# Side-chain swaps in an antibody against a helix-turn-helix regulator

The surface this antibody Fv covers runs from a group of helices across neighbouring strands to a proline-containing loop. It belongs to the target, a helix-turn-helix transcriptional regulator from Actinomycetes.

Target sequence: MARATAPRKHSARPAPPRKRRYRERSGLTAALDVVGERWTLLLVRELLRAPRRYGELLEALPGIGTNLLVNRVRDLEAAGVLRRVLAPSPQSAVVYELTDRGRTLGPAVDALEAWGDASIDR

Starting antibody: VH: QVQLQESGAGLVKPSETLSLTCGVAGGLSSDYVWSWIRQPPGKGLEWIGEIWYSGRTNYNPSLKSRVTISVDTSKSQFSLKLSSVTAADTAVYYCARINRYKPPIGAFQYWGQGTLVTVSS VL: DIQMTQSPSILSASVGDRVTITCRASQSIFFDLAWYQQKPGKAPTLVIYDASNLQSGVPSRFSGTESGTEFTLTISSLQPDDFATYYCQQYISAPWTFGQGTKLEIK

Here is the predicted structure of the unmutated complex.
Amino acid sequence: MARATAPRKHSARPAPPRKRRYRERSGLTAALDVVGERWTLLLVRELLRAPRRYGELLEALPGIGTNLLVNRVRDLEAAGVLRRVLAPSPQSAVVYELTDRGRTLGPAVDALEAWGDASIDR
Amino acid sequence: QVQLQESGAGLVKPSETLSLTCGVAGGLSSDYVWSWIRQPPGKGLEWIGEIWYSGRTNYNPSLKSRVTISVDTSKSQFSLKLSSVTAADTAVYYCARINRYKPPIGAFQYWGQGTLVTVSS
Amino acid sequence: DIQMTQSPSILSASVGDRVTITCRASQSIFFDLAWYQQKPGKAPTLVIYDASNLQSGVPSRFSGTESGTEFTLTISSLQPDDFATYYCQQYISAPWTFGQGTKLEIK
Repeated sequence: MARATAPRKHSARPAPPRKRRYRERSGLTAALDVVGERWTLLLVRELLRAPRRYGELLEALPGIGTNLLVNRVRDLEAAGVLRRVLAPSPQSAVVYELTDRGRTLGPAVDALEAWGDASIDR
Repeated sequence: QVQLQESGAGLVKPSETLSLTCGVAGGLSSDYVWSWIRQPPGKGLEWIGEIWYSGRTNYNPSLKSRVTISVDTSKSQFSLKLSSVTAADTAVYYCARINRYKPPIGAFQYWGQGTLVTVSS
Repeated sequence: DIQMTQSPSILSASVGDRVTITCRASQSIFFDLAWYQQKPGKAPTLVIYDASNLQSGVPSRFSGTESGTEFTLTISSLQPDDFATYYCQQYISAPWTFGQGTKLEIK
């Protein structure tokens, strides 16, 4: 039984992804386990702007293959970063949107974009 | 548990209006979207349209000019009217439900038992 | 409107056979596809959702796969209870559309 308090040991959480594992266990490696694959942060950025239908995601991410987009969406849904909801307009459709947790990636995406903008100017 | 039950007249004359009601045990909520789906004998399934808790409707374009779906939240019911019927409208009519937020999102997990409506003189 | 085309229309098979039914979408529908089983005189019942996820209570001999716009329902070892008509349905956007059905008959 137990009214257990949160674990005090930081190194015990979170668990890394099953396929790839960083030896380092930190907040940064935990984030990379979720968003470190190619295309993932671009997908998050599109969803930060608005909920998107499938076709809108394809148009916004030119060059992504359909199978890869499916995999990124499934992975982000499993990680609790995005969810699917049924929306009424303009026609009823499944839309993809960030969860509250997913929206907290906004500042990180903004920071990476600013860093990259500086690199392009040089 | 969720239970959906269709009711209405089983025989409708050509050119008249088909009218059905779906009772929703457990009540209506904004978590769901409610649909009518029909199946002519020996044939496939055709989505007719849906209604949202807000009263918003979406109709199959093939039927749009003849379909009205409405909701009565106080009676936990939604209804179908299909005007100007012909023999081609003879079918088993089902009401069904989609969850907006929980998987399986967009698939019809719950169906009524269906009611046959025959259009004949 | 998104057309869903099933093949074959009728499939004759014996208990124990491995059977496959295909469904092709007229455009990309992501993984937003369901498979239904329907027995005579009954409403359809959900078998697979999201192209490959087994609905609760459905036997593990059922599976679904996808490749591009082609979706496949497989029954690995056909049982007497599996003789029915099967429908696919896309739910990426309205109008929600169904395949025309595949009747799975005893040989």

All structures here are computed, and so is every verdict on whether a swap strengthens, weakens or maintains binding; nothing is measured. Residues are numbered sequentially along each chain, not by an antibody scheme.

## Heavy-chain Arg100Asp

Q: What does reversing a charge in CDR-H3 with heavy-chain Arg100Asp do?

A: The swap ranks worse than the start and is dropped. Aspartate keeps the backbone pairing with target Leu86 and forms a salt bridge to target Arg3, but loses arginine's side-chain hydrogen bond to the Leu86 backbone. The new bridge apparently does not make up for it.

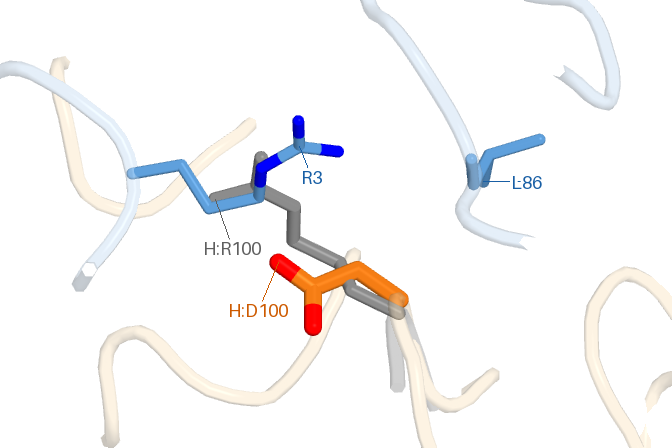
Heavy-chain Arg100Asp, with the old side chain in gray, the new one in orange, and target Arg3 and Leu86 in blue. These views use one predicted model apiece and draw its polar contacts as dashes; the text goes by what most predictions agree on, which may be fewer bonds.

## Heavy-chain Trp52Tyr

Q: How does a smaller aromatic ring in CDR-H2, heavy-chain Trp52Tyr, fare?

A: It is predicted to be neutral, so tryptophan stays. Tryptophan lies across target Leu86, Ala87 and Pro88. Of these, tyrosine touches only Pro88, but it adds a hydrogen bond to target Ser92, which may offset the smaller footprint.

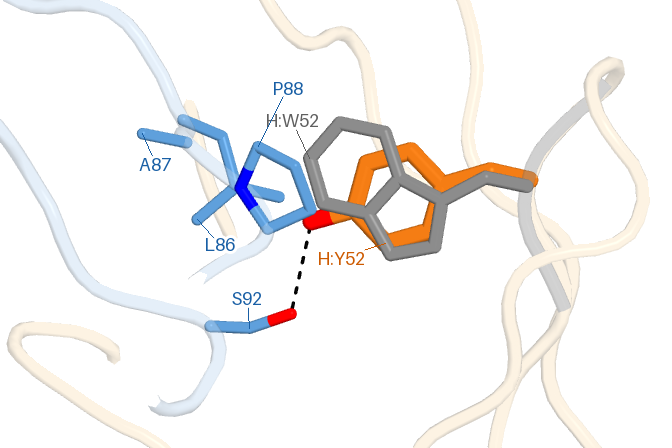
Heavy-chain Trp52Tyr beside target Leu86, Ala87, Pro88 and Ser92.

## Light-chain Ser52Arg

Q: What follows when light-chain Ser52Arg puts a long, positive side chain in CDR-L2?

A: Computed binding goes up, and this becomes the running best. Serine only grazes target Arg74, whereas arginine rests against it. Like charges are now close together, but arginines can stack their flat ends, and the added contact plausibly outweighs the repulsion.

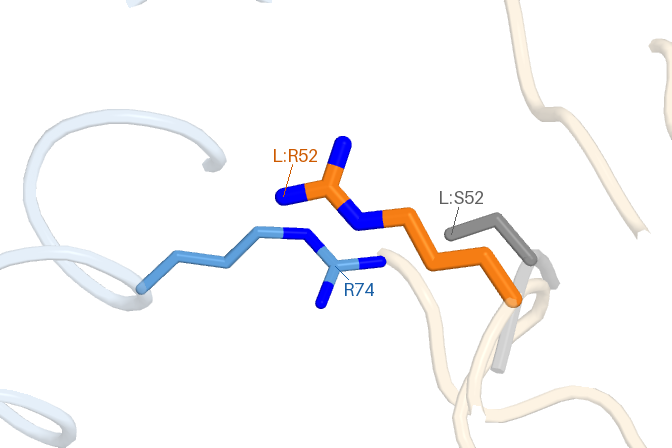
Light-chain Ser52Arg with target Arg74.

## Heavy-chain Arg56Tyr

Q: What comes of trading charge for a ring in CDR-H2 with heavy-chain Arg56Tyr?

A: The ranking hardly moves, and the swap is not kept. Arginine hydrogen-bonds to the target backbone at Pro88 and Pro90 and leans on Pro88 and Ser89. Tyrosine retains only the Pro88 interactions, suggesting that the others contribute little.

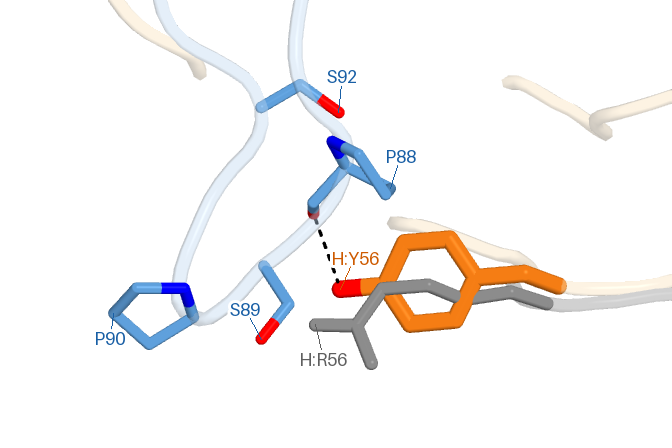
Heavy-chain Arg56Tyr near target Pro88, Ser89, Pro90 and Ser92.

## Light-chain Asp32Ala + Ser93Phe

Q: Light-chain Asp32Ala + Ser93Phe removes an acid from CDR-L1 and adds a ring to CDR-L3. What is the net effect?

A: The pair is predicted to be neutral and is set aside. Alanine gives up aspartate's salt bridge to target Arg84 and hydrogen bond to target Tyr96. Phenylalanine keeps serine's contact with target Ala93 and also reaches target Tyr54. A loss and a gain may cancel, but neither swap is tested alone.

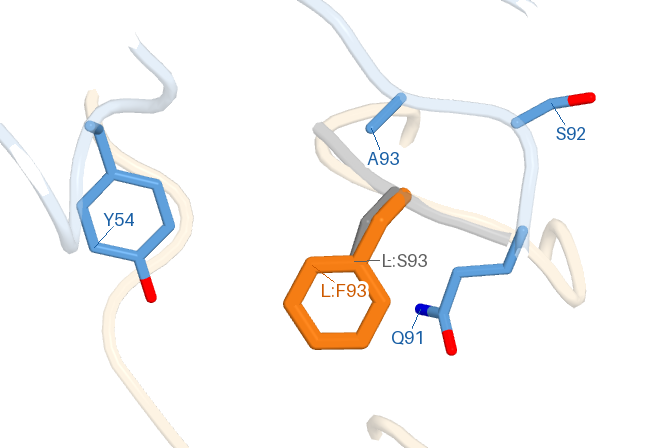
Light-chain Ser93Phe with target Tyr54, Gln91, Ser92 and Ala93.

## Light-chain Asp32Glu

Q: What happens when light-chain Asp32Glu lengthens that CDR-L1 acid by one carbon?

A: The result is a predicted gain, and glutamate joins the running best. It preserves the salt bridge to target Arg84 and the hydrogen bond to target Tyr96, and now also touches target Val94. The extra methylene seems to add nonpolar contact without sacrificing the polar ones, although heavy-chain Val33 loses touch with target Leu86.

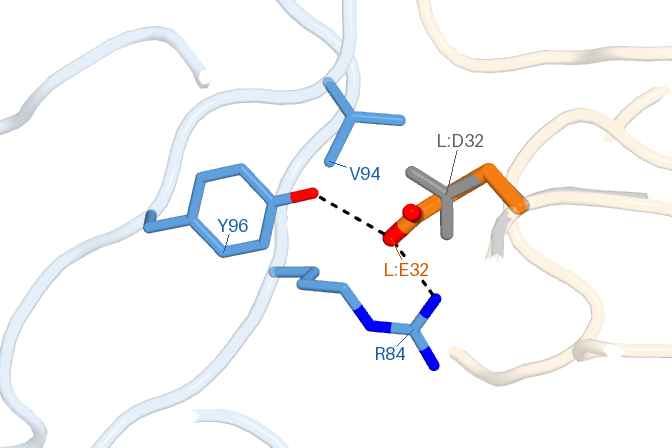
Light-chain Asp32Glu among target Arg84, Val94 and Tyr96.

## Heavy-chain Asn58Arg + light-chain Ala94Val

Q: How does the target's loop receive larger side chains from CDR-H2 and CDR-L3, heavy-chain Asn58Arg + light-chain Ala94Val?

A: The pair is predicted to be deleterious and is discarded. Arginine replaces asparagine's hydrogen bond to target Ser92 with bonds to the target backbone at Pro88 and Pro90. Valine keeps alanine's backbone pairing with Ser92, but presses against target Gln91 instead of hydrogen-bonding to it. Light-chain Ser93 also loses target Ala93. Crowding is possible, though neither swap can be singled out.

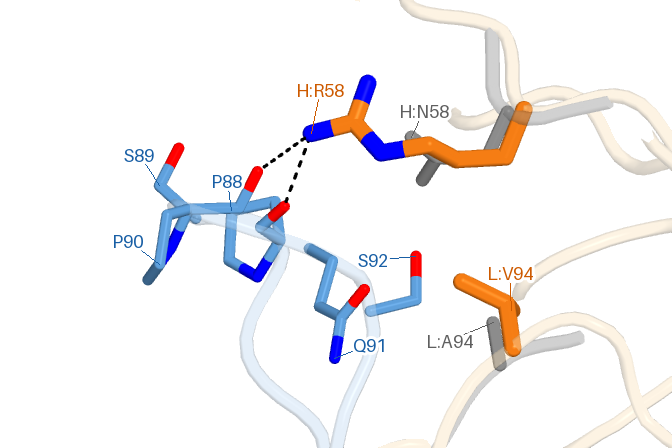
Heavy-chain Asn58Arg + light-chain Ala94Val along target Pro88 through Ser92.

## Light-chain Glu32Pro

Q: Where does light-chain Glu32Pro, which places a rigid residue in CDR-L1, rank?

A: It ranks worse than the running best, so glutamate remains. Proline still touches target Val94 but cannot form the salt bridge to target Arg84 or the hydrogen bond to target Tyr96. Nonpolar contact alone appears unable to match glutamate, and proline may also strain the loop.

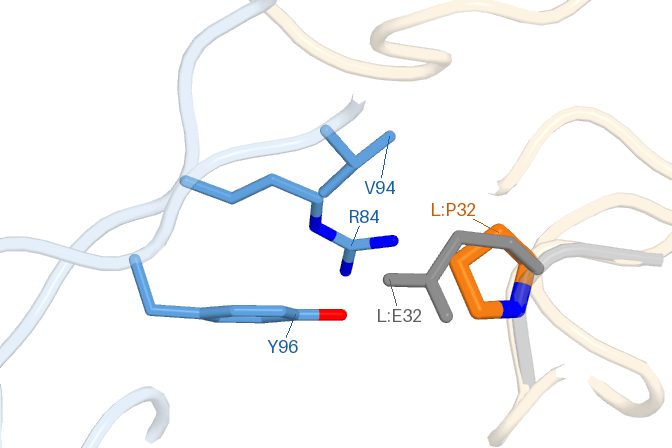
Light-chain Glu32Pro with target Arg84, Val94 and Tyr96.

## Light-chain Ile92Thr

Q: What does a smaller, more polar residue in CDR-L3, light-chain Ile92Thr, change?

A: Computed binding goes down, and isoleucine is retained. Threonine keeps the contact with target Tyr54 and the backbone pairing with target Val94, but no longer reaches target Tyr96. The salt bridge from light-chain Glu32 to target Arg84 also disappears, so isoleucine's bulk may help position its neighbours.

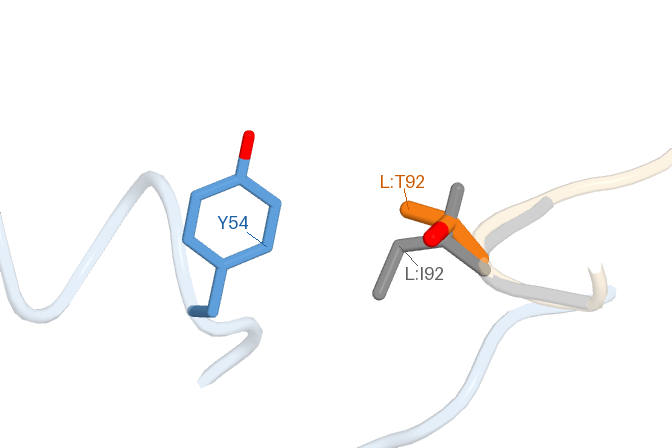
Light-chain Ile92Thr beside target Tyr54.

## Heavy-chain Arg56Val + light-chain Phe30Met

Q: Heavy-chain Arg56Val + light-chain Phe30Met shortens a CDR-H2 side chain and makes one in CDR-L1 more flexible. How does it compare?

A: The pair is predicted to be beneficial, and both swaps are carried forward. Valine loses arginine's hydrogen bonds to the loop and only brushes target Pro88. Methionine, like phenylalanine, sits among target Tyr54, Leu69, Val70 and Tyr96, but exchanges target Leu57 and Leu58 for Val73. Elsewhere, heavy-chain Ile105 gains contact with target Val85. A flexible chain may fit the hydrophobic patch more comfortably, but the credit cannot be divided between the swaps.

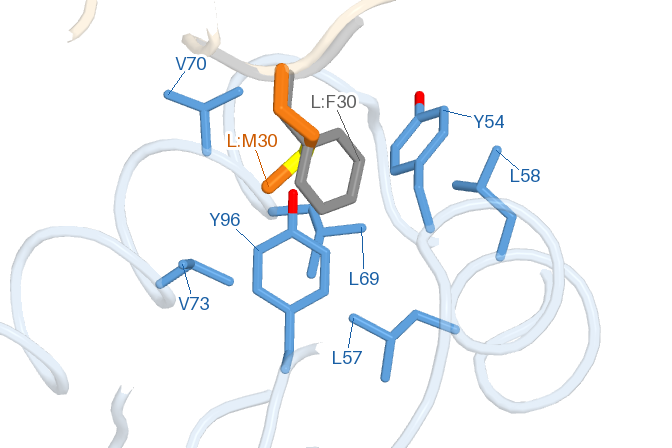
Light-chain Phe30Met among target Tyr54, Leu57, Leu58, Leu69, Val70, Val73 and Tyr96.

## Heavy-chain Asn58Asp

Q: What results from turning a CDR-H2 amide into an acid with heavy-chain Asn58Asp?

A: Computed binding is about unchanged, and asparagine stays. Its hydrogen bonds to target Ser92 and the Pro88 backbone give way to a bond with the Ser92 backbone. The loop seems to tolerate either of these similarly sized polar residues.

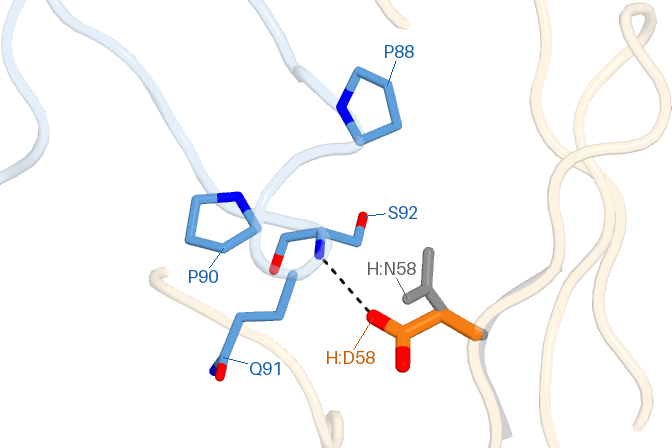
Heavy-chain Asn58Asp near target Pro88, Pro90, Gln91 and Ser92.

## Light-chain Asp50His

Q: How does light-chain Asp50His, replacing a CDR-L2 acid with a mostly uncharged ring, fare?

A: It brings a predicted loss and is dropped. Aspartate forms a salt bridge with target Arg84, while histidine offers that residue only a hydrogen bond and close contact. The backbone hydrogen bond to target Arg74 survives. The bridge appears to be worth more than relief from the nearby negative charge of target Glu77.

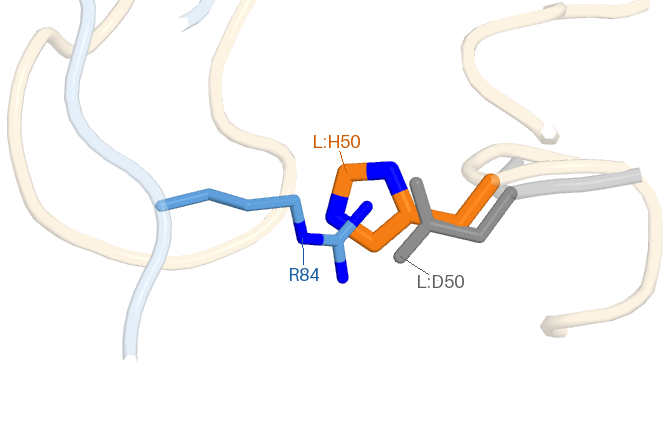
Light-chain Asp50His with target Arg84.

## Light-chain Glu32Lys + Ser93Thr

Q: Light-chain Glu32Lys + Ser93Thr reverses a CDR-L1 charge and adds a methyl group in CDR-L3. What is the outcome?

A: The pair ranks far worse, leaving the running best as it is. Lysine sets a positive charge beside target Arg84, where glutamate makes a salt bridge, and loses the hydrogen bond to target Tyr96. Threonine only skims target Ala93, which serine rests against. Charge reversal is the likelier cause, though this trial does not isolate it.

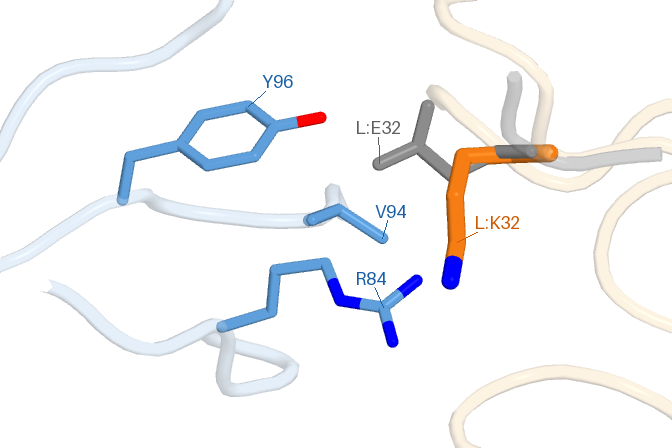
Light-chain Glu32Lys beside target Arg84, Val94 and Tyr96.

## Light-chain Phe31Tyr

Q: What does adding a hydroxyl in CDR-L1 through light-chain Phe31Tyr do?

A: The swap is predicted to be neutral and is not adopted. Both rings lie against target Val73, Arg74 and Arg84, and tyrosine adds a hydrogen bond to target Glu77. That bond may simply repay the cost of taking both groups away from water.

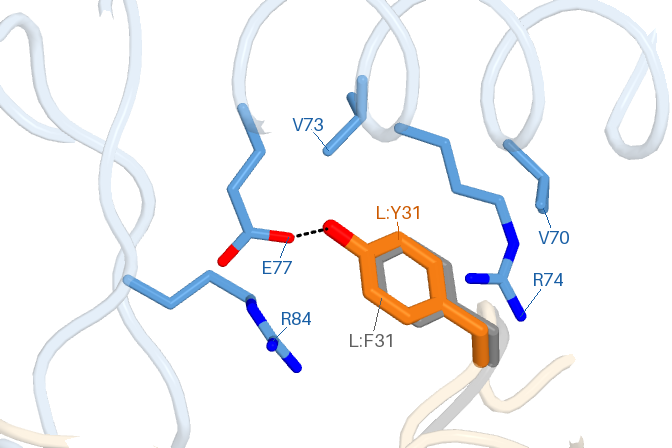
Light-chain Phe31Tyr with target Val70, Val73, Arg74, Glu77 and Arg84.

## Heavy-chain Glu50His + Trp52Leu

Q: How does the design respond when heavy-chain Glu50His + Trp52Leu replaces an acid and a large ring in CDR-H2?

A: It ranks about the same, and neither swap is kept. Histidine takes over glutamate's hydrogen bond to target Ser92. Leucine holds on to target Pro88 but loses tryptophan's contacts with target Leu86, Ala87 and Ser92. Neighbours may compensate, as heavy-chain Val33 now meets Leu86 and heavy-chain Asn58 meets target Gln91.

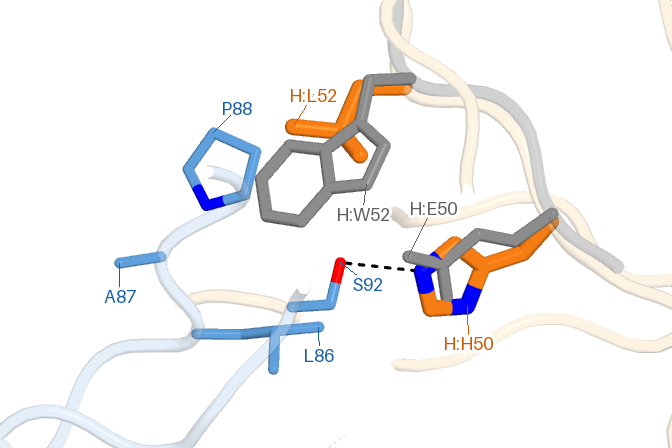
Heavy-chain Glu50His + Trp52Leu near target Leu86, Ala87, Pro88 and Ser92.

## Heavy-chain Arg56Val + light-chain Phe30Met + Asp32Glu + Ser52Arg

The overall best design carries these swaps. It ranks far better than the start, and its interface is predicted with confidence.

Final antibody: VH: QVQLQESGAGLVKPSETLSLTCGVAGGLSSDYVWSWIRQPPGKGLEWIGEIWYSGVTNYNPSLKSRVTISVDTSKSQFSLKLSSVTAADTAVYYCARINRYKPPIGAFQYWGQGTLVTVSS VL: DIQMTQSPSILSASVGDRVTITCRASQSIMFELAWYQQKPGKAPTLVIYDARNLQSGVPSRFSGTESGTEFTLTISSLQPDDFATYYCQQYISAPWTFGQGTKLEIK

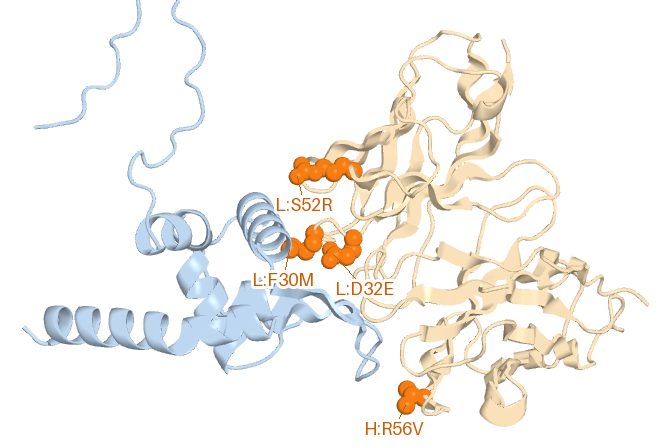
The whole final complex, with the target in pale blue, the antibody in pale orange and the side chains that differ from the start as orange spheres.

## What this target wants from a binder

The predictions favor acids around target Arg84: aspartate at light-chain 50 and, at light-chain 32, glutamate over aspartate. Around target Tyr54 and Tyr96 they favor hydrophobic side chains, with isoleucine at light-chain 92 and methionine at light-chain 30, the latter supported only together with valine at heavy-chain 56. Against target Arg74, arginine is preferred to serine at light-chain 52, and either phenylalanine or tyrosine serves at light-chain 31.

Along the target's strands and loop, the modelled interface rests on backbone pairing by heavy-chain 100 and light-chain 92 and 94, with arginine preferred to aspartate at heavy-chain 100. CDR-H2 is more permissive, accepting several alternatives with little predicted change.

The predictions argue against removing the acids facing target Arg84, shrinking light-chain Ile92 to threonine, or enlarging heavy-chain 58 and light-chain 94 together. The strongest warning concerns a positive charge at light-chain 32, part of the pair with the largest predicted loss.